# A nanobody against the helical face of hemerythrin

A tryptophan marks this site on bacterial hemerythrin. Around it lies a helical surface of leucines, aromatic rings and glycines, bordered by charged side chains. What should a nanobody place against it?

The target sequence: MPIKWTEDLATGVNEIDDQHKELFKMINELLDACNKGKGREMIDKVILFLSDYVIHHFGTEERLMTRYNYPQSQSHKSQHQYFLRGYSDLKKELEISEERLIAIIGTNQLLSDWLINHIGKVDKALGEFLKTKI

The starting nanobody: QVQLVESGGGLVQAGGSLRLSCVVSGSLFFLANYGWYRQAPGKQRELVAAIELRNDTKYVDSVKGRFTISKDNAKKTVYLQMNSLKPEDTADYFCNLQNIFDPDDQVWGQGTQVTVSS

Predicted complex (target, then binder):
């Protein structure tokens, strides 16, 4: 299922919200590439761009947490680190999977679910804090 | 929704063997970390064996060499082969699924009782 960004997901911090919207777009592009039967090389490129953008986005949030001394920064960073470890393991599994397309579609669902939940529980709390400081 | 259903428990004499099965319903089977936990009456639930997405395994020391965790992707099933059973292995055994992106996102089965008689 394609995911749709909605205003109830907004953190109120423009840079974070713009990056969340871009992440939604990239997750949907992965699903679309799978549904249209794009070749392995194209799907791998989308997976790589998504991986790089997640690291960029976490970097943005973590710089803001450091700059403003966010009290929950260690807990928030821990969720980022756990996600990156899981994503790295998943990419390696996808390289050897005999049911690669099924695994990528399942991965897309996991990414969508994680992003929506992370925004709602953790990124919005950061956004509320940052609005008192910026 | 993801569900875990354990089976294979029962009464067995010391030195015997049992194979526990955990059938996983849902699309997440390939994309999770799995574990078997046990809980004896009056004790805390403890990890027995774990199998990660990439098939790395871990065991509590008391079962090393006797128990083997494995999974079968085609059957969406996680197994615990328990050999050389001892009375201290008597417990309720629970299957656990852990989301690879969020360690707090876990699913538990209802459990299956293992009783090892002397």
């Amino acid at each position: 299922m394609p995911i749709k960004w909605t205003e109830d997901l907004a953190t109120g911090v423009n840079e974070i919200d713009d990056q969340h919207k871009e992440l939604f777009k990239m997750i949907n592009e992965l699903l679309d590439a799978c549904n249209k039967g794009k070749g392995r090389e194209m799907i791998d490129k989308v997976i790589l761009f998504l991986s790089d953008y997640v690291i960029h986005h976490f970097g943005t949030e973590e710089r803001l947490m450091t700059r403003y001394n966010y009290p929950q920064s260690q807990s928030h960073k821990s969720q980022h680190q756990y996600f990156l470890r899981g994503y790295s393991d998943l990419k390696k599994e996808l390289e050897i999977s005999e049911e690669r397309l099924i695994a990528i579609i399942g991965t897309n669902q996991l990414l969508s679910d994680w992003l929506i939940n992370h925004i709602g529980k953790v990124d919005k709390a950061l956004g509320e804090f940052l609005k008192t400081k910026i | 929704q993801v569900q875990l259903v354990e089976s294979g428990g029962g009464l067995v004499q010391a030195g015997g063997s049992l194979r526990l099965s955990c059938v996983v319903s849902g699309s997440l089977f390939f994309l999770a970390n799995y574990g078997w936990y046990r809980q004896a009456p009056g004790k805390q639930r403890e990890l027995v064996a774990a199998i990660e997405l990439r098939n790395d395994t871990k065991y509590v020391d008391s079962v090393k060499g006797r128990f083997t965790i494995s999974k079968d992707n085609a059957k969406k099933t996680v197994y615990l082969q328990m050999n050389s059973l001892k009375p201290e292995d008597t417990a309720d055994y629970f299957c656990n699924l852990q989301n690879i992106f969020d360690p707090d996102d876990q699913v538990w089965g209802q459990g299956t009782q293992v009783t090892v008689s002397s």

Every structure here is computed, and every outcome comes from comparing predicted interfaces, with nothing measured. Residues are numbered sequentially along each chain, not by an antibody scheme. Substitutions are always in the nanobody, and each mutant is built on and compared with the working design, the best so far.

## The starting contacts of the three loops

Do I100->F and P103->T favour binding or disfavour it? They are predicted to disfavour it strongly. In CDR3, I100 rests against the target's L90 and L110, and P103 against its Y82. The mutant cannot be placed reliably, so its contacts are unknown. A ring may be too bulky at 100, or losing proline may loosen the loop.

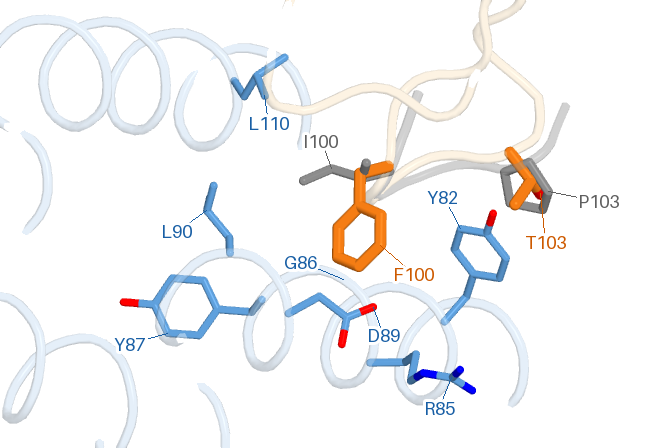
I100->F and P103->T overlaid on the earlier pose near the target's Y82, L90 and L110, with old side chains gray, new ones orange and target residues blue. In every panel, a dashed line is a polar contact in that particular model; the text follows the consensus of the predictions, so the two can differ.

Does the mutant with L31->Y, L53->M and I100->T show enhanced affinity? No, its predicted affinity is greatly diminished. L31 in CDR1 originally meets the target's G106 and L110, and L53 in CDR2 meets its D89, L90 and E93. With both changed along with I100, no dependable complex emerges. Adding hydroxyl groups beside the target's leucines may be part of the cost.

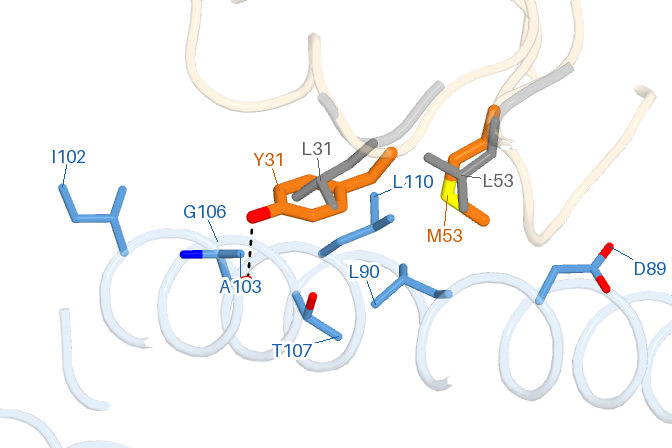
L31->Y and L53->M beside the target's D89, L90, G106 and L110.

Is a mutant with L28->F, R54->L and Q98->R worth synthesizing for tighter binding? No, it is expected to bind far worse. L28 has no regular partner yet, R54 lies along the target's D89 and K92, and Q98 hydrogen-bonds to its Y82. The new arrangement is uncertain, though arginine may be too long to reproduce that bond.

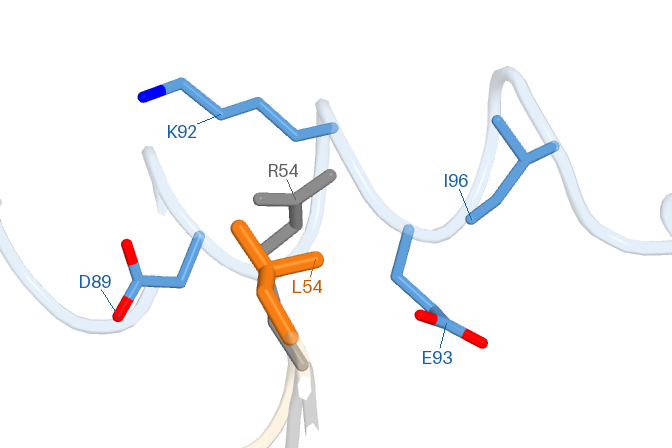
R54->L near the target's D89, K92 and E93.

Do L31->A, L53->F and R54->W help binding or hinder it? In the model they hinder it severely, leaving no trustworthy placement. Alanine would withdraw much of the side chain facing the target's G106 and L110, while the new rings might crowd its D89. The starting nanobody remains the working design.

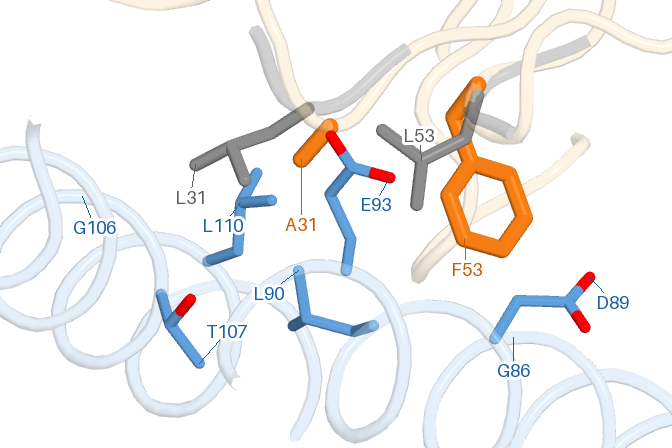
L31->A and L53->F overlaid on the earlier pose, with the target's D89, L90, G106 and L110.

## The aromatic patch and its charged rim

Do R54->L and F101->L enhance affinity? Yes, predicted affinity rises, and both are carried forward. F101 sits among the target's F83, G86, Y87, L110, L111 and W114, with a backbone hydrogen bond to W114. Leucine keeps that bond and trades the target's L111 for L90, while the neighbouring I100 loses touch with L110.

At the rim, L54 retains the target's D89 and K92 and adds E93. Charged side chains have hydrocarbon stems, which a leucine can lie against. We cannot divide the credit, but R54->L evidently need not spoil a design, despite appearing in an earlier loss.

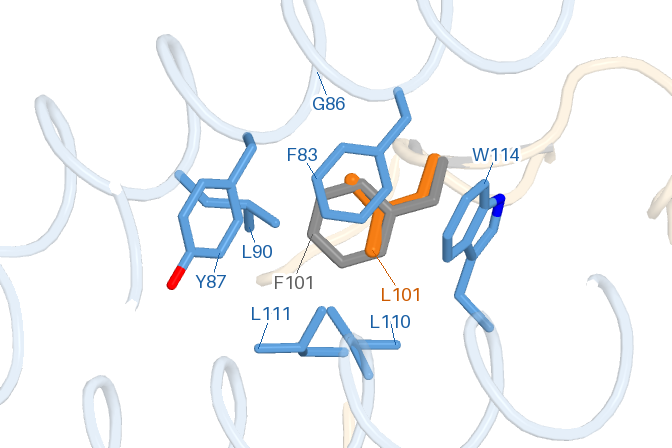
F101->L among the target's F83, G86, Y87, L90, L110, L111 and W114.

Would a mutant with L53->N, L101->V and D102->I be worth making? No, it is predicted to bind much worse, and its position on the target is unresolved. D102 only grazes the target's Y82, W114 and K121, but both leucines are well engaged. Valine may fall short of the aromatic patch, and asparagine offers a polar amide to the target's L90.

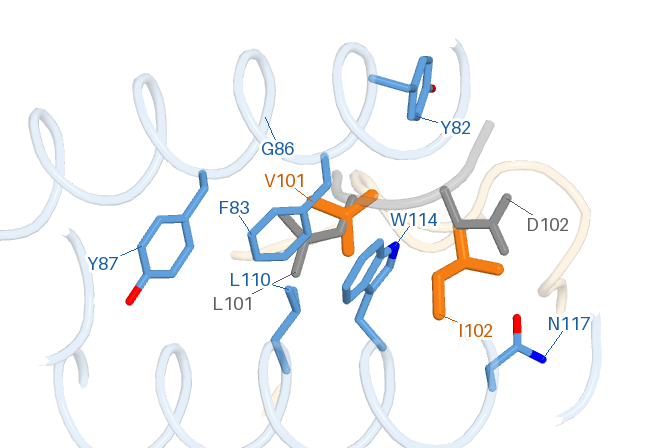
L101->V and D102->I near the target's Y82, F83, Y87 and W114.

Do L53->F, I100->R and P103->E favour binding? They disfavour it heavily in the prediction, which settles on no reliable complex. I100 now lies over the target's G86 and L90, and P103 against its Y82. Putting charges at these largely nonpolar contacts may be costly, as may enlarging L53.

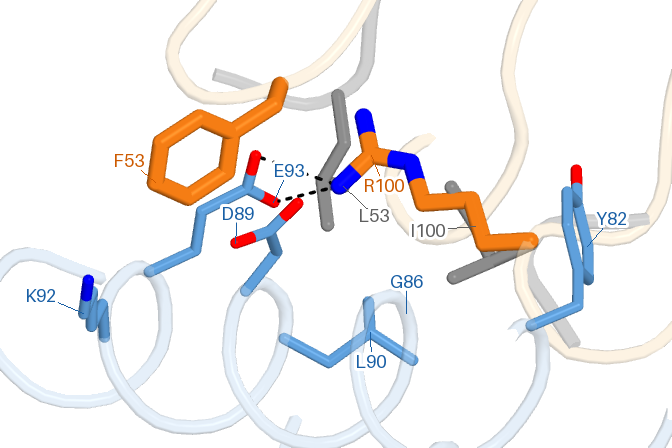
I100->R and L53->F beside the target's G86, D89, L90 and E93.

## The edges of the site

Is affinity enhanced by E52->T, K58->N and D102->N? Yes, the computed result improves, and all three join the working design. Positions 52 and 58 in CDR2 make no lasting contact before or after. N102 skims the target's Y82 and W114 as aspartate did, with N117 replacing K121, and the nanobody's F30 gains contact with the target's E93. Each substitution removes a charge, but the contacts do little to explain the gain.

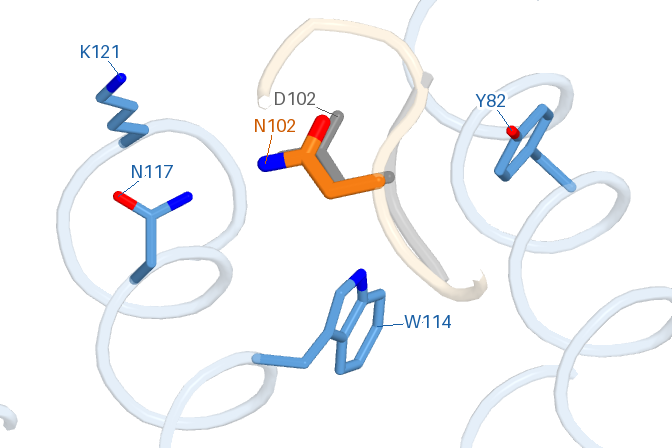
D102->N near the target's Y82, W114, N117 and K121.

Is the mutant with F30->S and I100->P worth synthesizing? Yes, it is predicted to bind better, so it becomes the working design. F30 in CDR1 leans on the target's E93 and A103, whereas serine merely brushes E93. Proline keeps the target's L90 but gives up G86. How can less contact help? Proline restricts the backbone and may hold CDR3 in a useful shape, although the serine could also contribute.

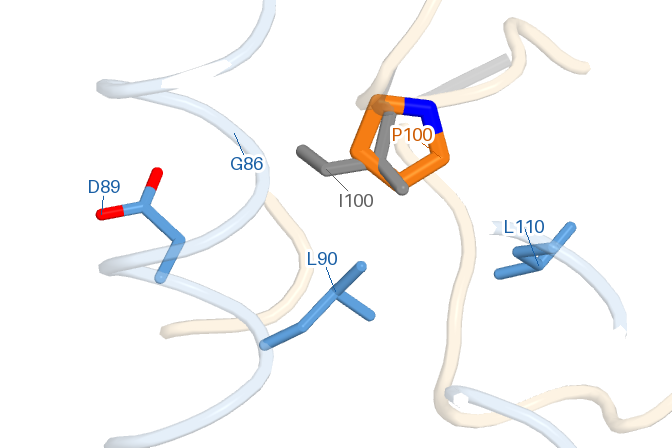
I100->P beside the target's G86, D89, L90 and L110.

Do L28->S, Q98->M and P103->V favour binding or disfavour it? They are computed to disfavour it sharply. L28 has by now come to rest on the target's G106, and serine loses that contact. Methionine cannot replace glutamine's hydrogen bond to the target's Y82, though V103 still reaches the ring. The lost interactions are the likeliest causes.

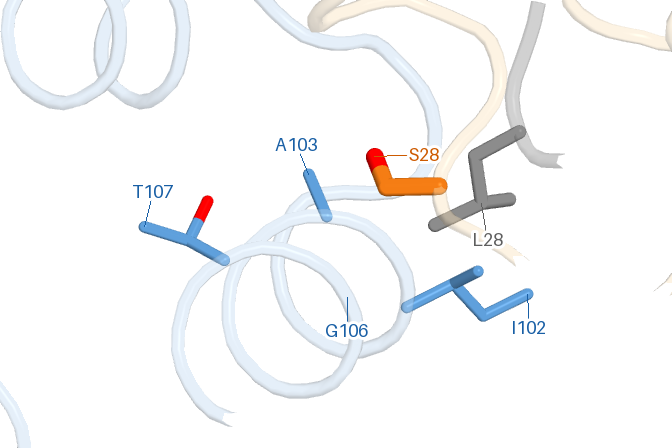
L28->S near the target's I102, A103, G106 and T107.

## The CDR3 tip and the flanking leucines

Does a mutant with D56->K, P100->I and L101->F show enhanced affinity? No, modelled affinity is diminished. Position 56 stays clear of the target. Isoleucine exchanges proline's hold on the target's L90 for glancing contact with Y82, G86 and L110. Phenylalanine adds the target's L111 but lacks the backbone bond to W114. The result fits a preference for P100 and L101, though the charge reversal at 56 could matter too.

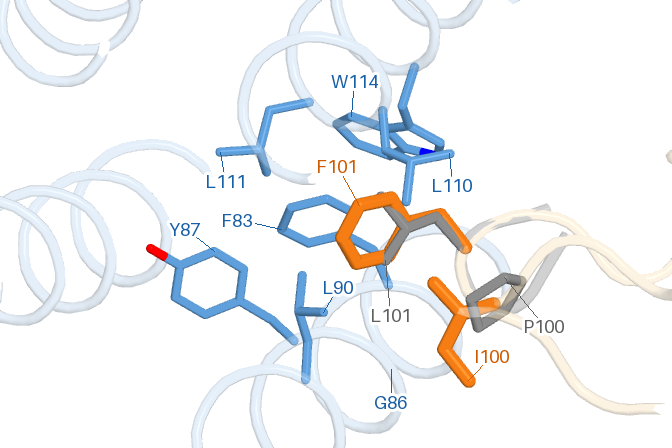
L101->F and P100->I among the target's F83, Y87, L90, L110 and W114.

Are L31->F and N102->L worth taking to synthesis? No, binding is expected to be far weaker, and the model cannot seat the nanobody convincingly. L31 fits against the target's L90, G106 and L110, where a ring may not have room. Leucine at 102 would bring a hydrophobic group to a lightly engaged position near the target's W114 and N117.

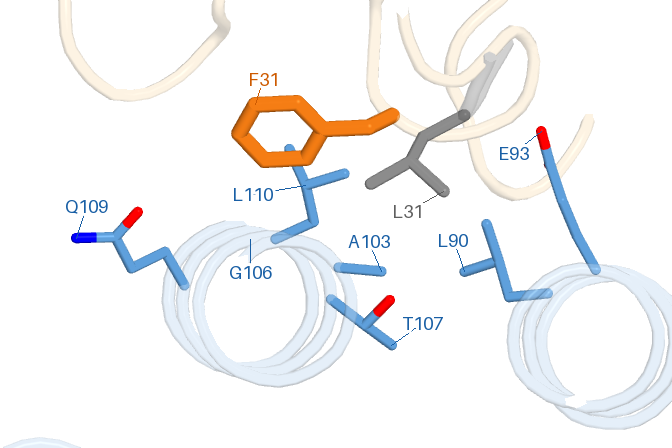
L31->F near the target's L90, G106, T107 and L110.

Do L53->F and N99->R work for binding or against it? They work strongly against it in the prediction, with no credible docking. L53 spans the target's D89, L90 and E93, while N99 in CDR3 just reaches its Y82 and L110. Both replacements are larger, so crowding is plausible. L53->F has accompanied large losses before, though never on its own.

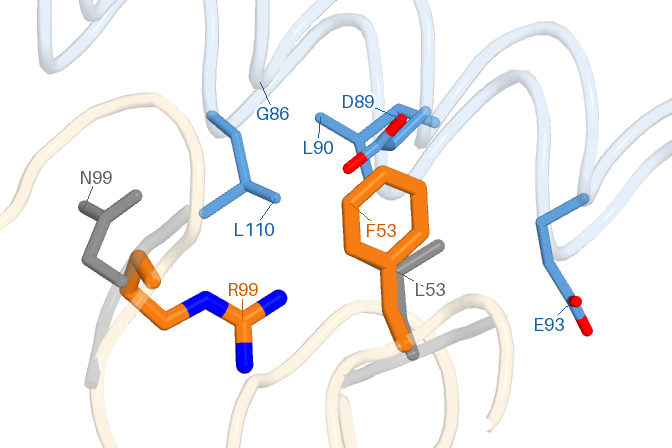
L53->F and N99->R overlaid on the earlier pose, with the target's D89, L90, E93 and L110.

Do L53->N and N99->Y raise affinity? No, predicted affinity falls steeply, and the bound arrangement is again unclear. Asparagine is near leucine in size, but a poor chemical match for the target's L90. Tyrosine may meanwhile overfill the space by the target's Y82 and L110.

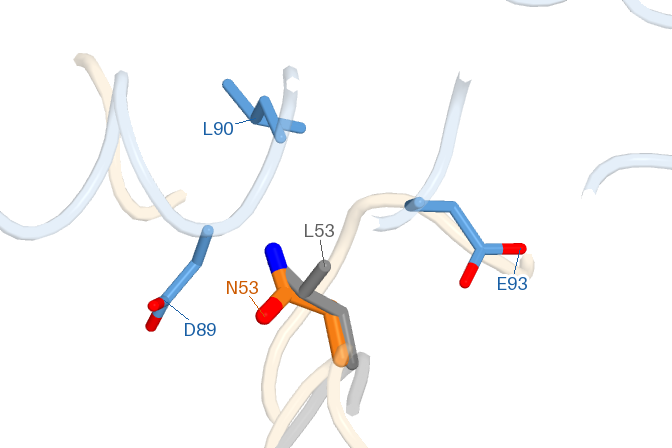
L53->N overlaid on the earlier pose beside the target's D89, L90 and E93.

## Between the target's Y82 and L110

Is the mutant with N99->M and P103->W a good candidate to make? No, it is predicted to bind worse. M99 makes firmer contact with the target's L110 than asparagine does, the nanobody's L28 also reaches L110, and W103 takes over proline's contact with the target's Y82. Yet Q98 loses its hydrogen bond to Y82, suggesting that the added bulk displaces the loop.

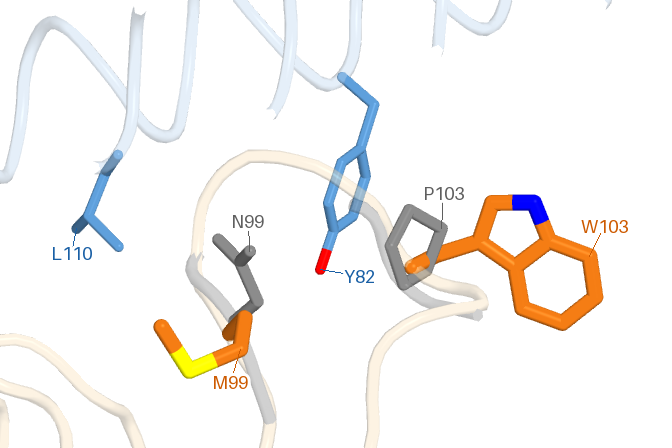
N99->M and P103->W with the target's Y82 and L110.

Do A32->Y, N55->G and N99->S favour binding or disfavour it? They are predicted to favour it, and all are kept. In CDR1, A32 has no regular contact, but tyrosine reaches the target's L110. G55, like the asparagine before it, stays off the target, and S99 keeps a light touch on the target's Y82 and L110. The nanobody's L31 gains the target's A103, and P100 gains its G86. The new ring against a leucine is an appealing explanation, but the smaller residues may also let the loops settle.

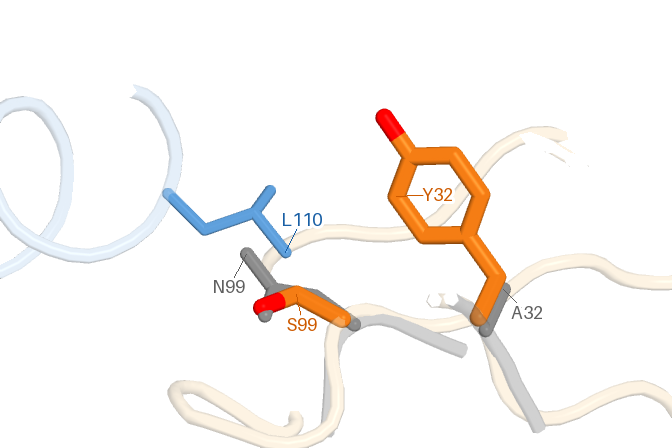
N99->S and A32->Y beside the target's L110.

## What this target wants from a binder

That last mutant is the best overall, with a confidently modelled interface and predicted binding far better than at the start.

Its sequence: QVQLVESGGGLVQAGGSLRLSCVVSGSLFSLYNYGWYRQAPGKQRELVAAITLLGDTNYVDSVKGRFTISKDNAKKTVYLQMNSLKPEDTADYFCNLQSPLNPDDQVWGQGTQVTVSS

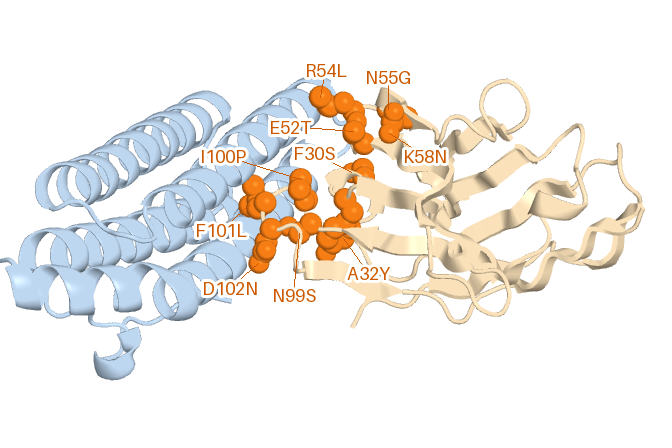
The whole final complex, with the target pale blue, the nanobody pale orange and the side chains that differ from the start as orange spheres.

The predictions favour a compact, mostly nonpolar interface, although no substitution was tried alone. At its centre, L101 meets the target's F83, G86, Y87, L90, L110, L111 and W114, and P100 covers G86, L90 and L110. The backbone bond to W114 is absent from the final model, so it appears dispensable.

In CDR1, leucines at 28 and 31 suit the target's G106, whose lack of a side chain lets them approach the helix closely, and Y32 adds contact with its L110. In CDR2, L53 and L54 lie along the rim around the target's D89 and E93, with L53 also reaching L90. The target's Y82 is best served by a hydrogen-bonding Q98 and by P103. Small, neutral polar residues suit 99 and 102.

The predictions argue against replacing L31, L53 or P103, putting a long or bulky side chain at 99, placing an aromatic ring or a charge at 100, making 102 hydrophobic, or giving up the hydrogen bond from Q98 to the target's Y82.